# Designing a minibinder for an AMP-binding enzyme C-terminal domain

The target is an AMP-binding enzyme C-terminal domain-containing protein from Bilateria.

Target sequence: MFPDRKKDLVKLQFGEYVSLGKVESELKACPLVDNICVYADPTKDNCVAIVSPVQQNLEELASSLGKTDLRLEKLCLDDDISKAVLKMLINVGKKARLEKFEFPSRVHLTSERWTPESDLVTAAFKLKRKIIQNRYQEDINRMYS

Starting binder: DKKQKKKKKLKKKLLFLILLLDFYKDLLLNFKDYPKDKKKKIKKKYKIAKKKIKILKKEIKKL

Predicted complex (target, then binder):
Amino acid sequence: MFPDRKKDLVKLQFGEYVSLGKVESELKACPLVDNICVYADPTKDNCVAIVSPVQQNLEELASSLGKTDLRLEKLCLDDDISKAVLKMLINVGKKARLEKFEFPSRVHLTSERWTPESDLVTAAFKLKRKIIQNRYQEDINRMYS
Amino acid sequence: DKKQKKKKKLKKKLLFLILLLDFYKDLLLNFKDYPKDKKKKIKKKYKIAKKKIKILKKEIKKL
């Protein structure tokens, strides 16, 4: 995918522009994030994020919430876990001085690894944004509902 | 080179511990309805994370 290009710039409902690549790059500094794809619906006033987490760090966060001995797949489905990850992304984004409309309003965690073999990233590990969007369309719809 | 790689690894670990510390602080301040036993466990984790951050900062400084 192509960060900071014209098609990666989305105008939200009230006129603010979100650079998907900028937000992804800043939030990828979060130690919970292995990979992140930001999606913005131009008919909405917010964006959402799909995160492939670093398993060891997600397990440590989950332990803080009393959620131990669960497989990664179950951790990614847990609403308390996704809310905690969002809080940490917001903390990282505040330190990066992101604007309020640049923070994802919701996050979807996936246990799927994003590799060239999965066709979600290129051989150079650039996001295949359209393919990721299609793969997670139901989750994107849910995050906006 | 080896020292720079180790320093970078330790700084990443430090960032995660700082984020965890802020998260535990928020849990203790904003979730007054937590059962007493859960609050005690989170408070213990907060203290441990604070100690780890102290030790890690000293370790990074030596590099």

All structures and binding effects described here are computed, not measured.

## The first helix and its neighbours

Trial 1 swaps binder F to Q at position 16 and Y to N at position 24. Predicted affinity decreases sharply from that of the starting design, our reference (the best design so far). F16 lies against target P31, L32, N57 and E60, while Y24 touches and hydrogen-bonds to target S64. The variant has no reliable pose, plausibly because smaller amides cannot cover the same surface.

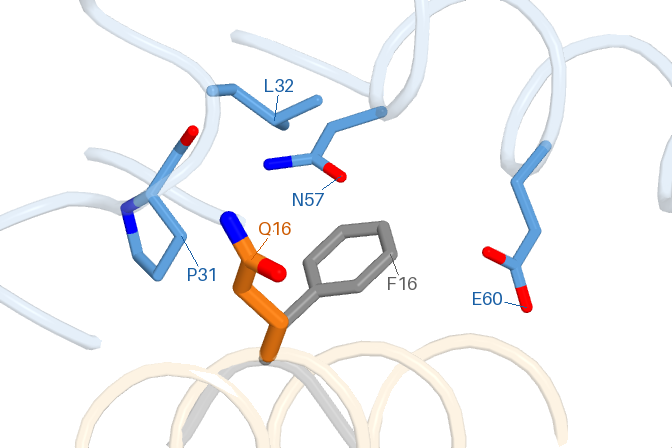
F to Q at position 16, overlaid on the earlier pose near target P31, L32, N57 and E60, with the old side chain gray, the new one orange and target residues blue. Here and below, any dashes link polar atoms that lie close in one sampled model; only those that persist from model to model count as bonds in the text.

Trial 2 changes the second helix, I to N at position 42 and K to Y at position 45, and underperforms in silico. In the reference, I42 grazes target S64, and K45 hydrogen-bonds to target S63. Tyrosine may fit this edge poorly, but the variant's placement is too uncertain to tell.

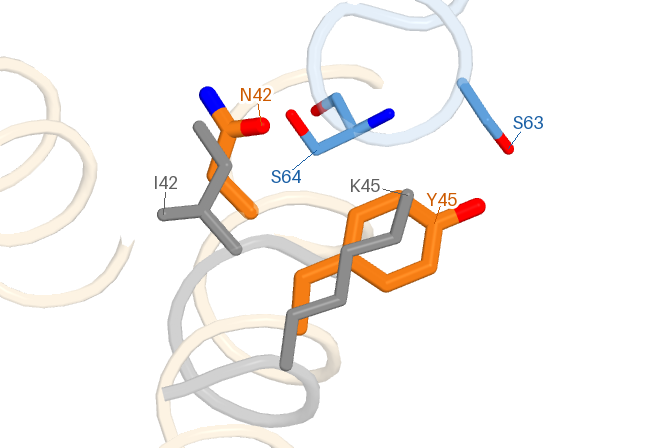
K to Y at position 45 and I to N at position 42, near target S63 and S64.

Trial 3 combines L to F at position 20 with F to V at position 23, for a large predicted loss. L20 rests on target E60, L61 and M88, and F23 on target L61, L65, A84 and M88. No dependable pose emerges. Moving bulk between neighbouring helical turns probably spoils the fit to this hydrophobic patch.

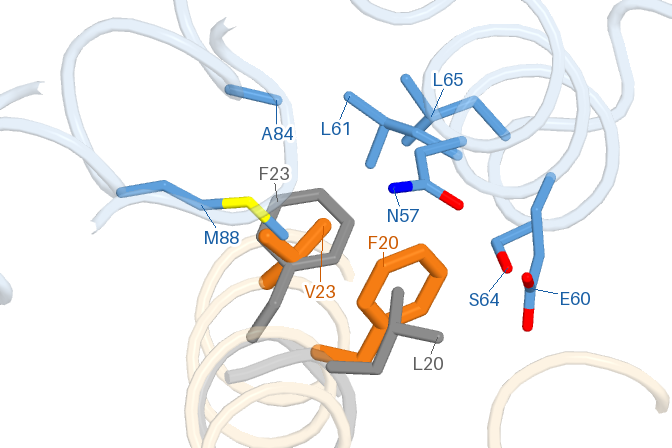
F to V at position 23 and L to F at position 20, near target L61, L65, A84 and M88.

In trial 4, F to H at position 16 and L to A at position 27 are predicted to impair binding severely. Histidine is smaller and more polar than the ring it replaces beside target P31 and L32, and alanine may not reach target L65 as L27 does. The model cannot place this variant convincingly.

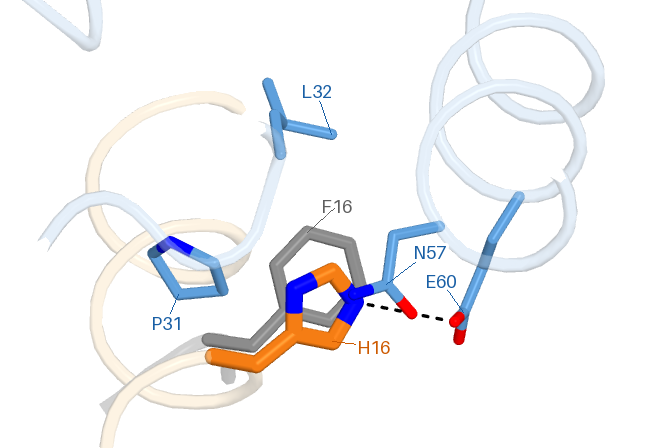
F to H at position 16, near target P31, L32, N57 and E60.

Trial 5 makes three swaps: K to Q at position 12, Y to I at position 34 and K to E at position 45. Predicted affinity decreases. Q12 only brushes target P31, as lysine does, and I34 gives up a faint contact with target L65. E45 loses the hydrogen bonds to target S63, including a backbone bond. A new salt bridge from binder K13 to target E60 apparently does not compensate.

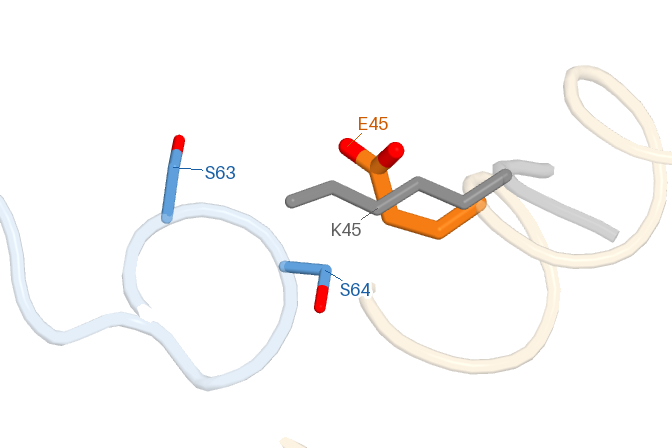
K to E at position 45, near target S63 and S64.

Trial 6 pairs F to H at position 16 with F to Q at position 23 and underperforms badly in silico. With no trustworthy pose, we can only infer that polar replacements serve poorly where two phenyl rings cover target P31, L32, L61 and M88.

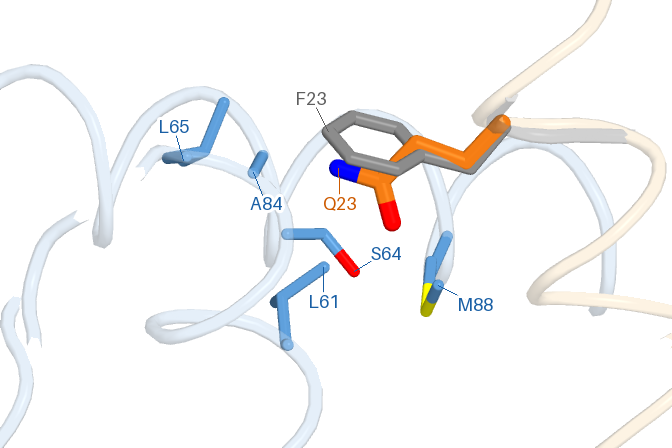
F to Q at position 23, overlaid on the earlier pose near target L61, L65, A84 and M88.

## The target's P31 loop and hydrophobic patch

Trial 7 swaps K to R at position 12 and K to I at position 41. It outperforms the reference in silico and replaces it. Where K12 merely skims target P31, R12 lies against it and hydrogen-bonds to the backbone of target C30 and V33. Arginine offers several hydrogen-bond donors, well suited to a loop's exposed carbonyls. Position 41 has no steady target contact either way, so R12 is the likelier contributor, though it is not tested alone.

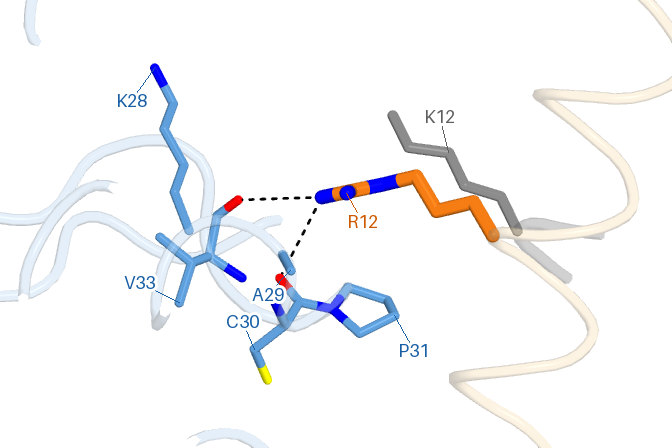
K to R at position 12, near target K28, A29, C30, P31 and V33.

Trial 8 brings L to F at position 19 and F to Y at position 23, and predicted affinity falls steeply. In the reference, L19 sits among target P31, M88, N91 and V92, and F23 shares M88. Enlarging both may crowd the interface, but the unresolved pose leaves open which swap matters.

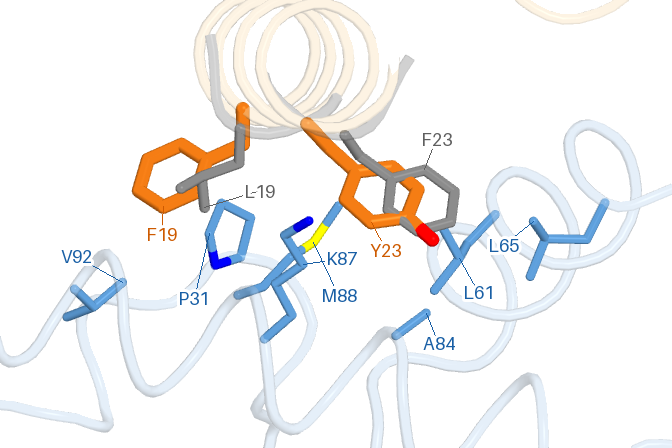
F to Y at position 23 and L to F at position 19, near target P31, L65, M88 and V92.

Trial 9 swaps D to H at position 22, F to V at position 23 and D to Q at position 26. The predicted loss is large. H22 drops the hydrogen bond to target N91, and neutral Q26 cannot keep the aspartate's salt bridge to target K87. V23 still meets target A84 and M88 but falls short of L61 and L65. Polar and hydrophobic contacts thus disappear together.

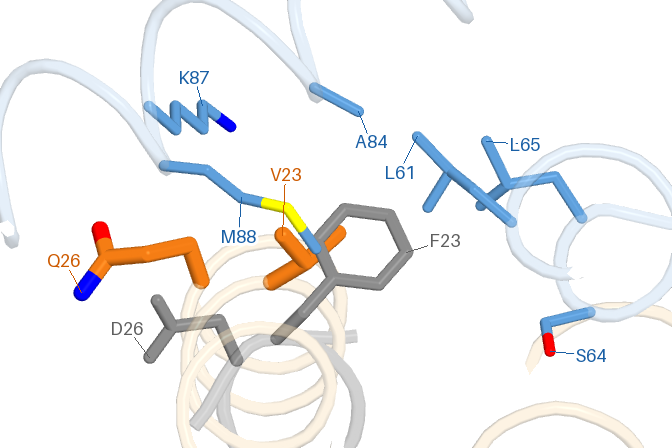
F to V at position 23 and D to Q at position 26, near target L61, L65, K87 and M88.

In trial 10, L to F at position 15 and L to F at position 20 are predicted to diminish binding greatly. The leucines contact target P31, and target L61 and M88, respectively. No credible pose results, suggesting that at least one site cannot accept a rigid ring, however hydrophobic.

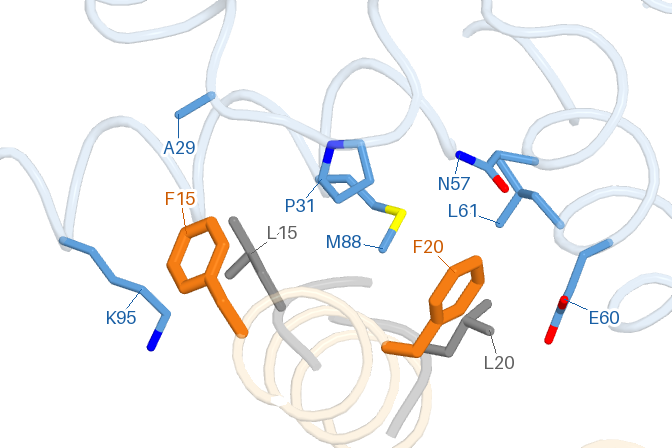
L to F at positions 20 and 15, near target P31, L61 and M88.

Trial 11 joins L to F at position 19, F to V at position 23 and K to Y at position 45, with another large predicted loss. The swaps alter both the packing around target M88 and the residue bonded to target S63. The pose is uncertain, and since each swap has appeared only in combinations, none can be singled out.

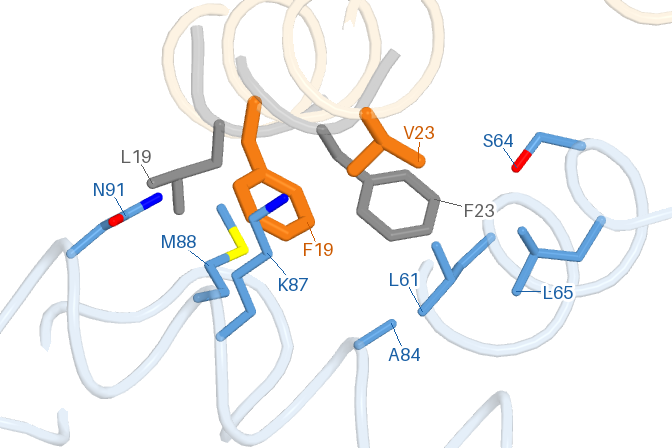
L to F at position 19 and F to V at position 23, near target L61, L65, M88 and N91.

Trial 12 tests R to I at position 12 with F to V at position 23, and is predicted to impair binding. I12 keeps contact with target P31, but its hydrocarbon side chain cannot hydrogen-bond to the loop. V23 again misses target L61 and L65, and binder L20 also leaves L61.

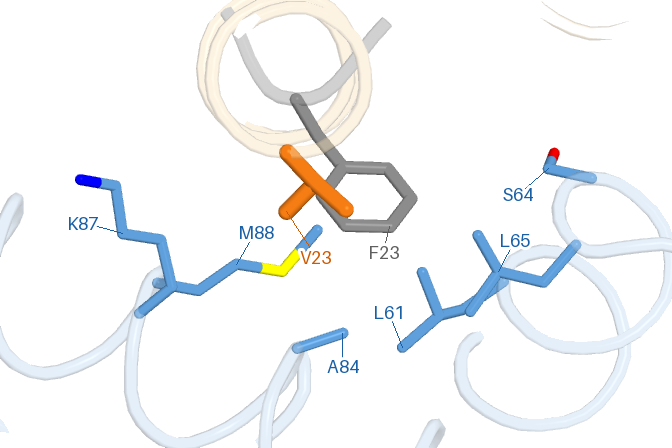
F to V at position 23, near target L61, L65, A84 and M88.

## The two edges of the interface

Trial 13 swaps L to H at position 15 and K to S at position 45. It underperforms in silico. H15 still touches target P31, but nearby binder R12 loses its hold on that loop. S45 keeps contact with target S64 while giving up the hydrogen bond to S63. The disturbed loop contacts may explain the result.

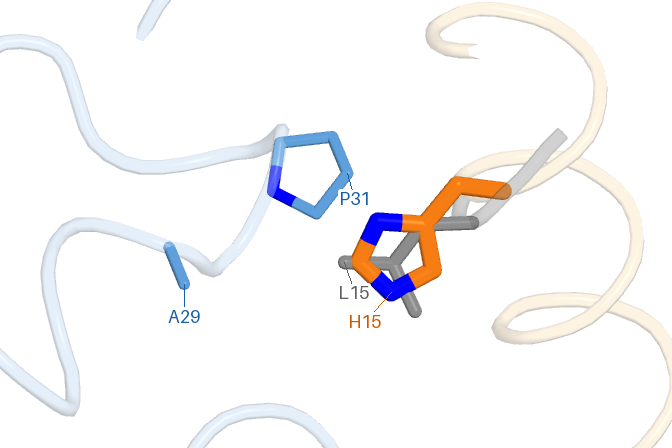
L to H at position 15, near target A29 and P31.

Trial 14 introduces K to R at position 13, I to V at position 42 and K to S at position 45. Together they are predicted to boost binding substantially, making this the reference. R13 forms a salt bridge with target E60, where K13 has no steady partner. V42 touches the target only lightly, and S45 hydrogen-bonds to the backbone of target S64. Binder I41 now reaches target L65 and G66, and R12 gains a backbone bond to target A29. Smaller side chains may let the second helix settle closer, although trial 13 shows that S45 does not guarantee a gain.

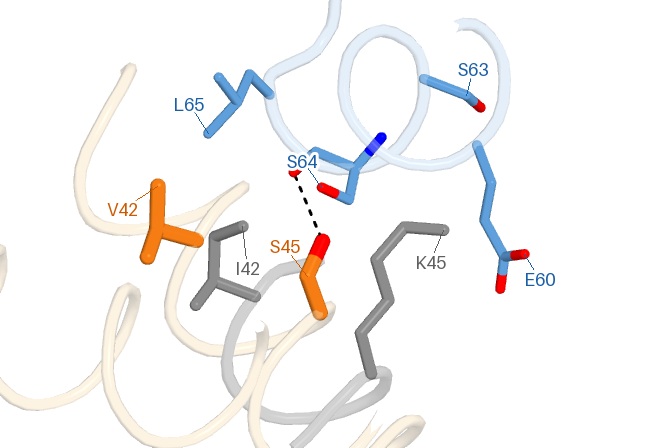
K to S at position 45 and I to V at position 42, near target E60, S63, S64 and L65.

## The central face and its surroundings

With L to H at position 20 and F to Q at position 23, trial 15 gives a large predicted loss. H20 gains a hydrogen bond to target S64, and Q23 one to the backbone of target A84. However, position 23 loses target L61, L65 and K87, and binder I41 leaves target L65 and G66. The added bonds probably cannot repay the lost packing.

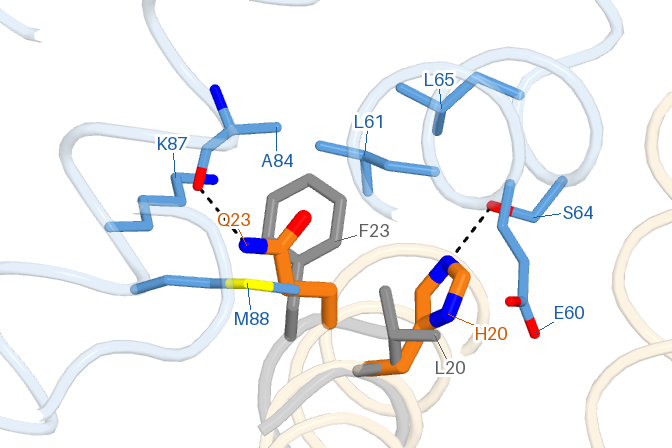
F to Q at position 23 and L to H at position 20, near target L61, S64, A84 and M88.

Trial 16 swaps F to Y at positions 23 and 31. Predicted affinity increases, and both swaps enter the reference. Y23 keeps an aromatic ring against target L65, A84, K87 and M88, though it loses L61. Y31 lacks even the phenylalanine's faint contact with target K87. These contacts do not explain the gain. Tolerance of Y23 here does cast suspicion on F19 in trial 8, although the surrounding design differs.

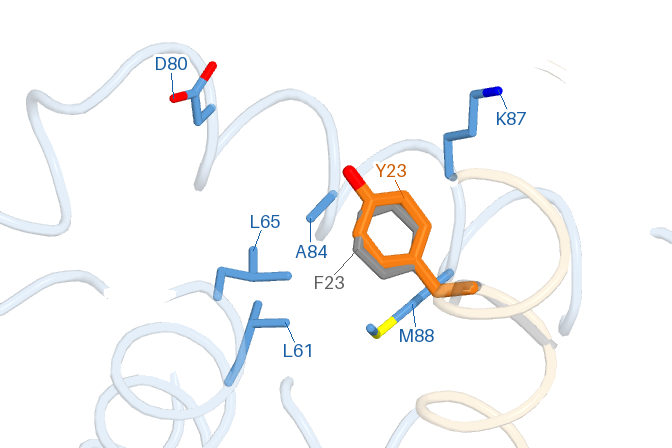
F to Y at position 23, near target L65, D80, A84, K87 and M88.

Trial 17, K to R at position 5 and K to H at position 47, leaves predicted affinity essentially unchanged. Neither position steadily contacts the target before or after. Binder Y31 picks up a hydrogen bond to target K87 without evident benefit, and the reference stays.

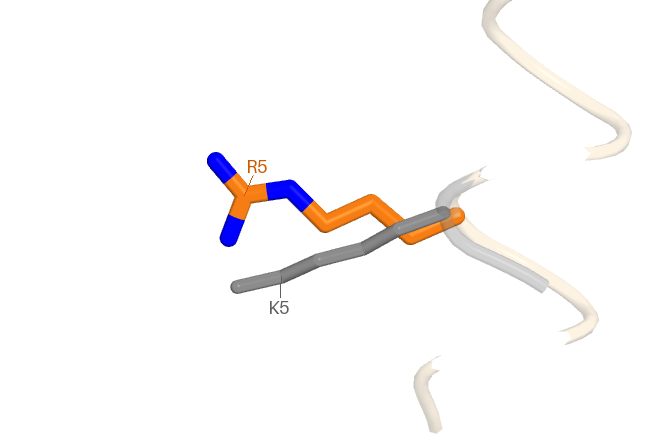
K to R at position 5, with no target residue close enough to draw.

Trial 18 swaps L to M at position 15, L to K at position 20 and Y to N at position 31. It performs about the same in silico and is not kept. M15 touches target A29 as well as P31, and N31 has no steady target contact. K20 retains target L61 and M88 and forms a salt bridge with E60, while binder K52 loses its own bridge there. Lysine's flexible hydrocarbon stem can plausibly stand in for leucine in a way that rings cannot.

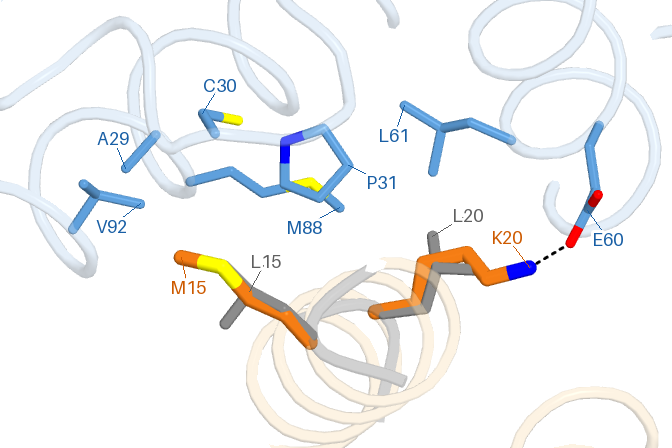
L to K at position 20 and L to M at position 15, near target A29, P31, E60, L61 and M88.

## What the target asks of a binder

The best design comes from trial 16 and far outperforms the start in silico, with a confidently modelled interface. It carries R12, R13, Y23, Y31, I41, V42 and S45.

Final binder: DKKQKKKKKLKRRLLFLILLLDYYKDLLLNYKDYPKDKKKIVKKSYKIAKKKIKILKKEIKKL

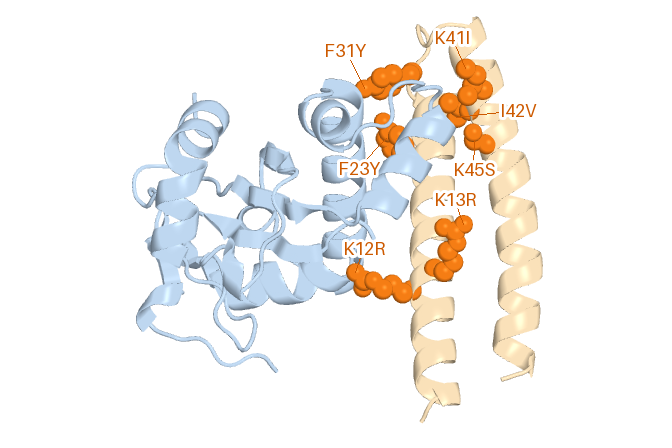
The final complex, with the target pale blue, the binder pale orange and side chains that differ from the start shown as orange spheres.

The predictions favor a hydrophobic stripe on the binder's first helix: F16 against target P31 and L32, L19 against target M88 and V92, and phenylalanine or tyrosine at position 23 over target L65, A84 and M88. Positions 15 and 20 seem to suit flexible, non-aromatic side chains.

Around that stripe, they favor R12 for the target's loop backbone and R13 for target E60. Binder D22, Y24 and D26 supply polar partners for target N91, S64 and K87, respectively. On the second helix, the preferred combination places I41 by target G66, a small serine at position 45 by target S64, and K52 by target E60.

Designs fare worse in silico with polar replacements at position 16, valine or glutamine at 23, rings replacing the leucines at 15, 19 or 20, or tyrosine or glutamate at 45. Because every trial combines swaps, these preferences remain inferences. Overall, the predictions favor preserving the central packing and adding polar contacts around its edge.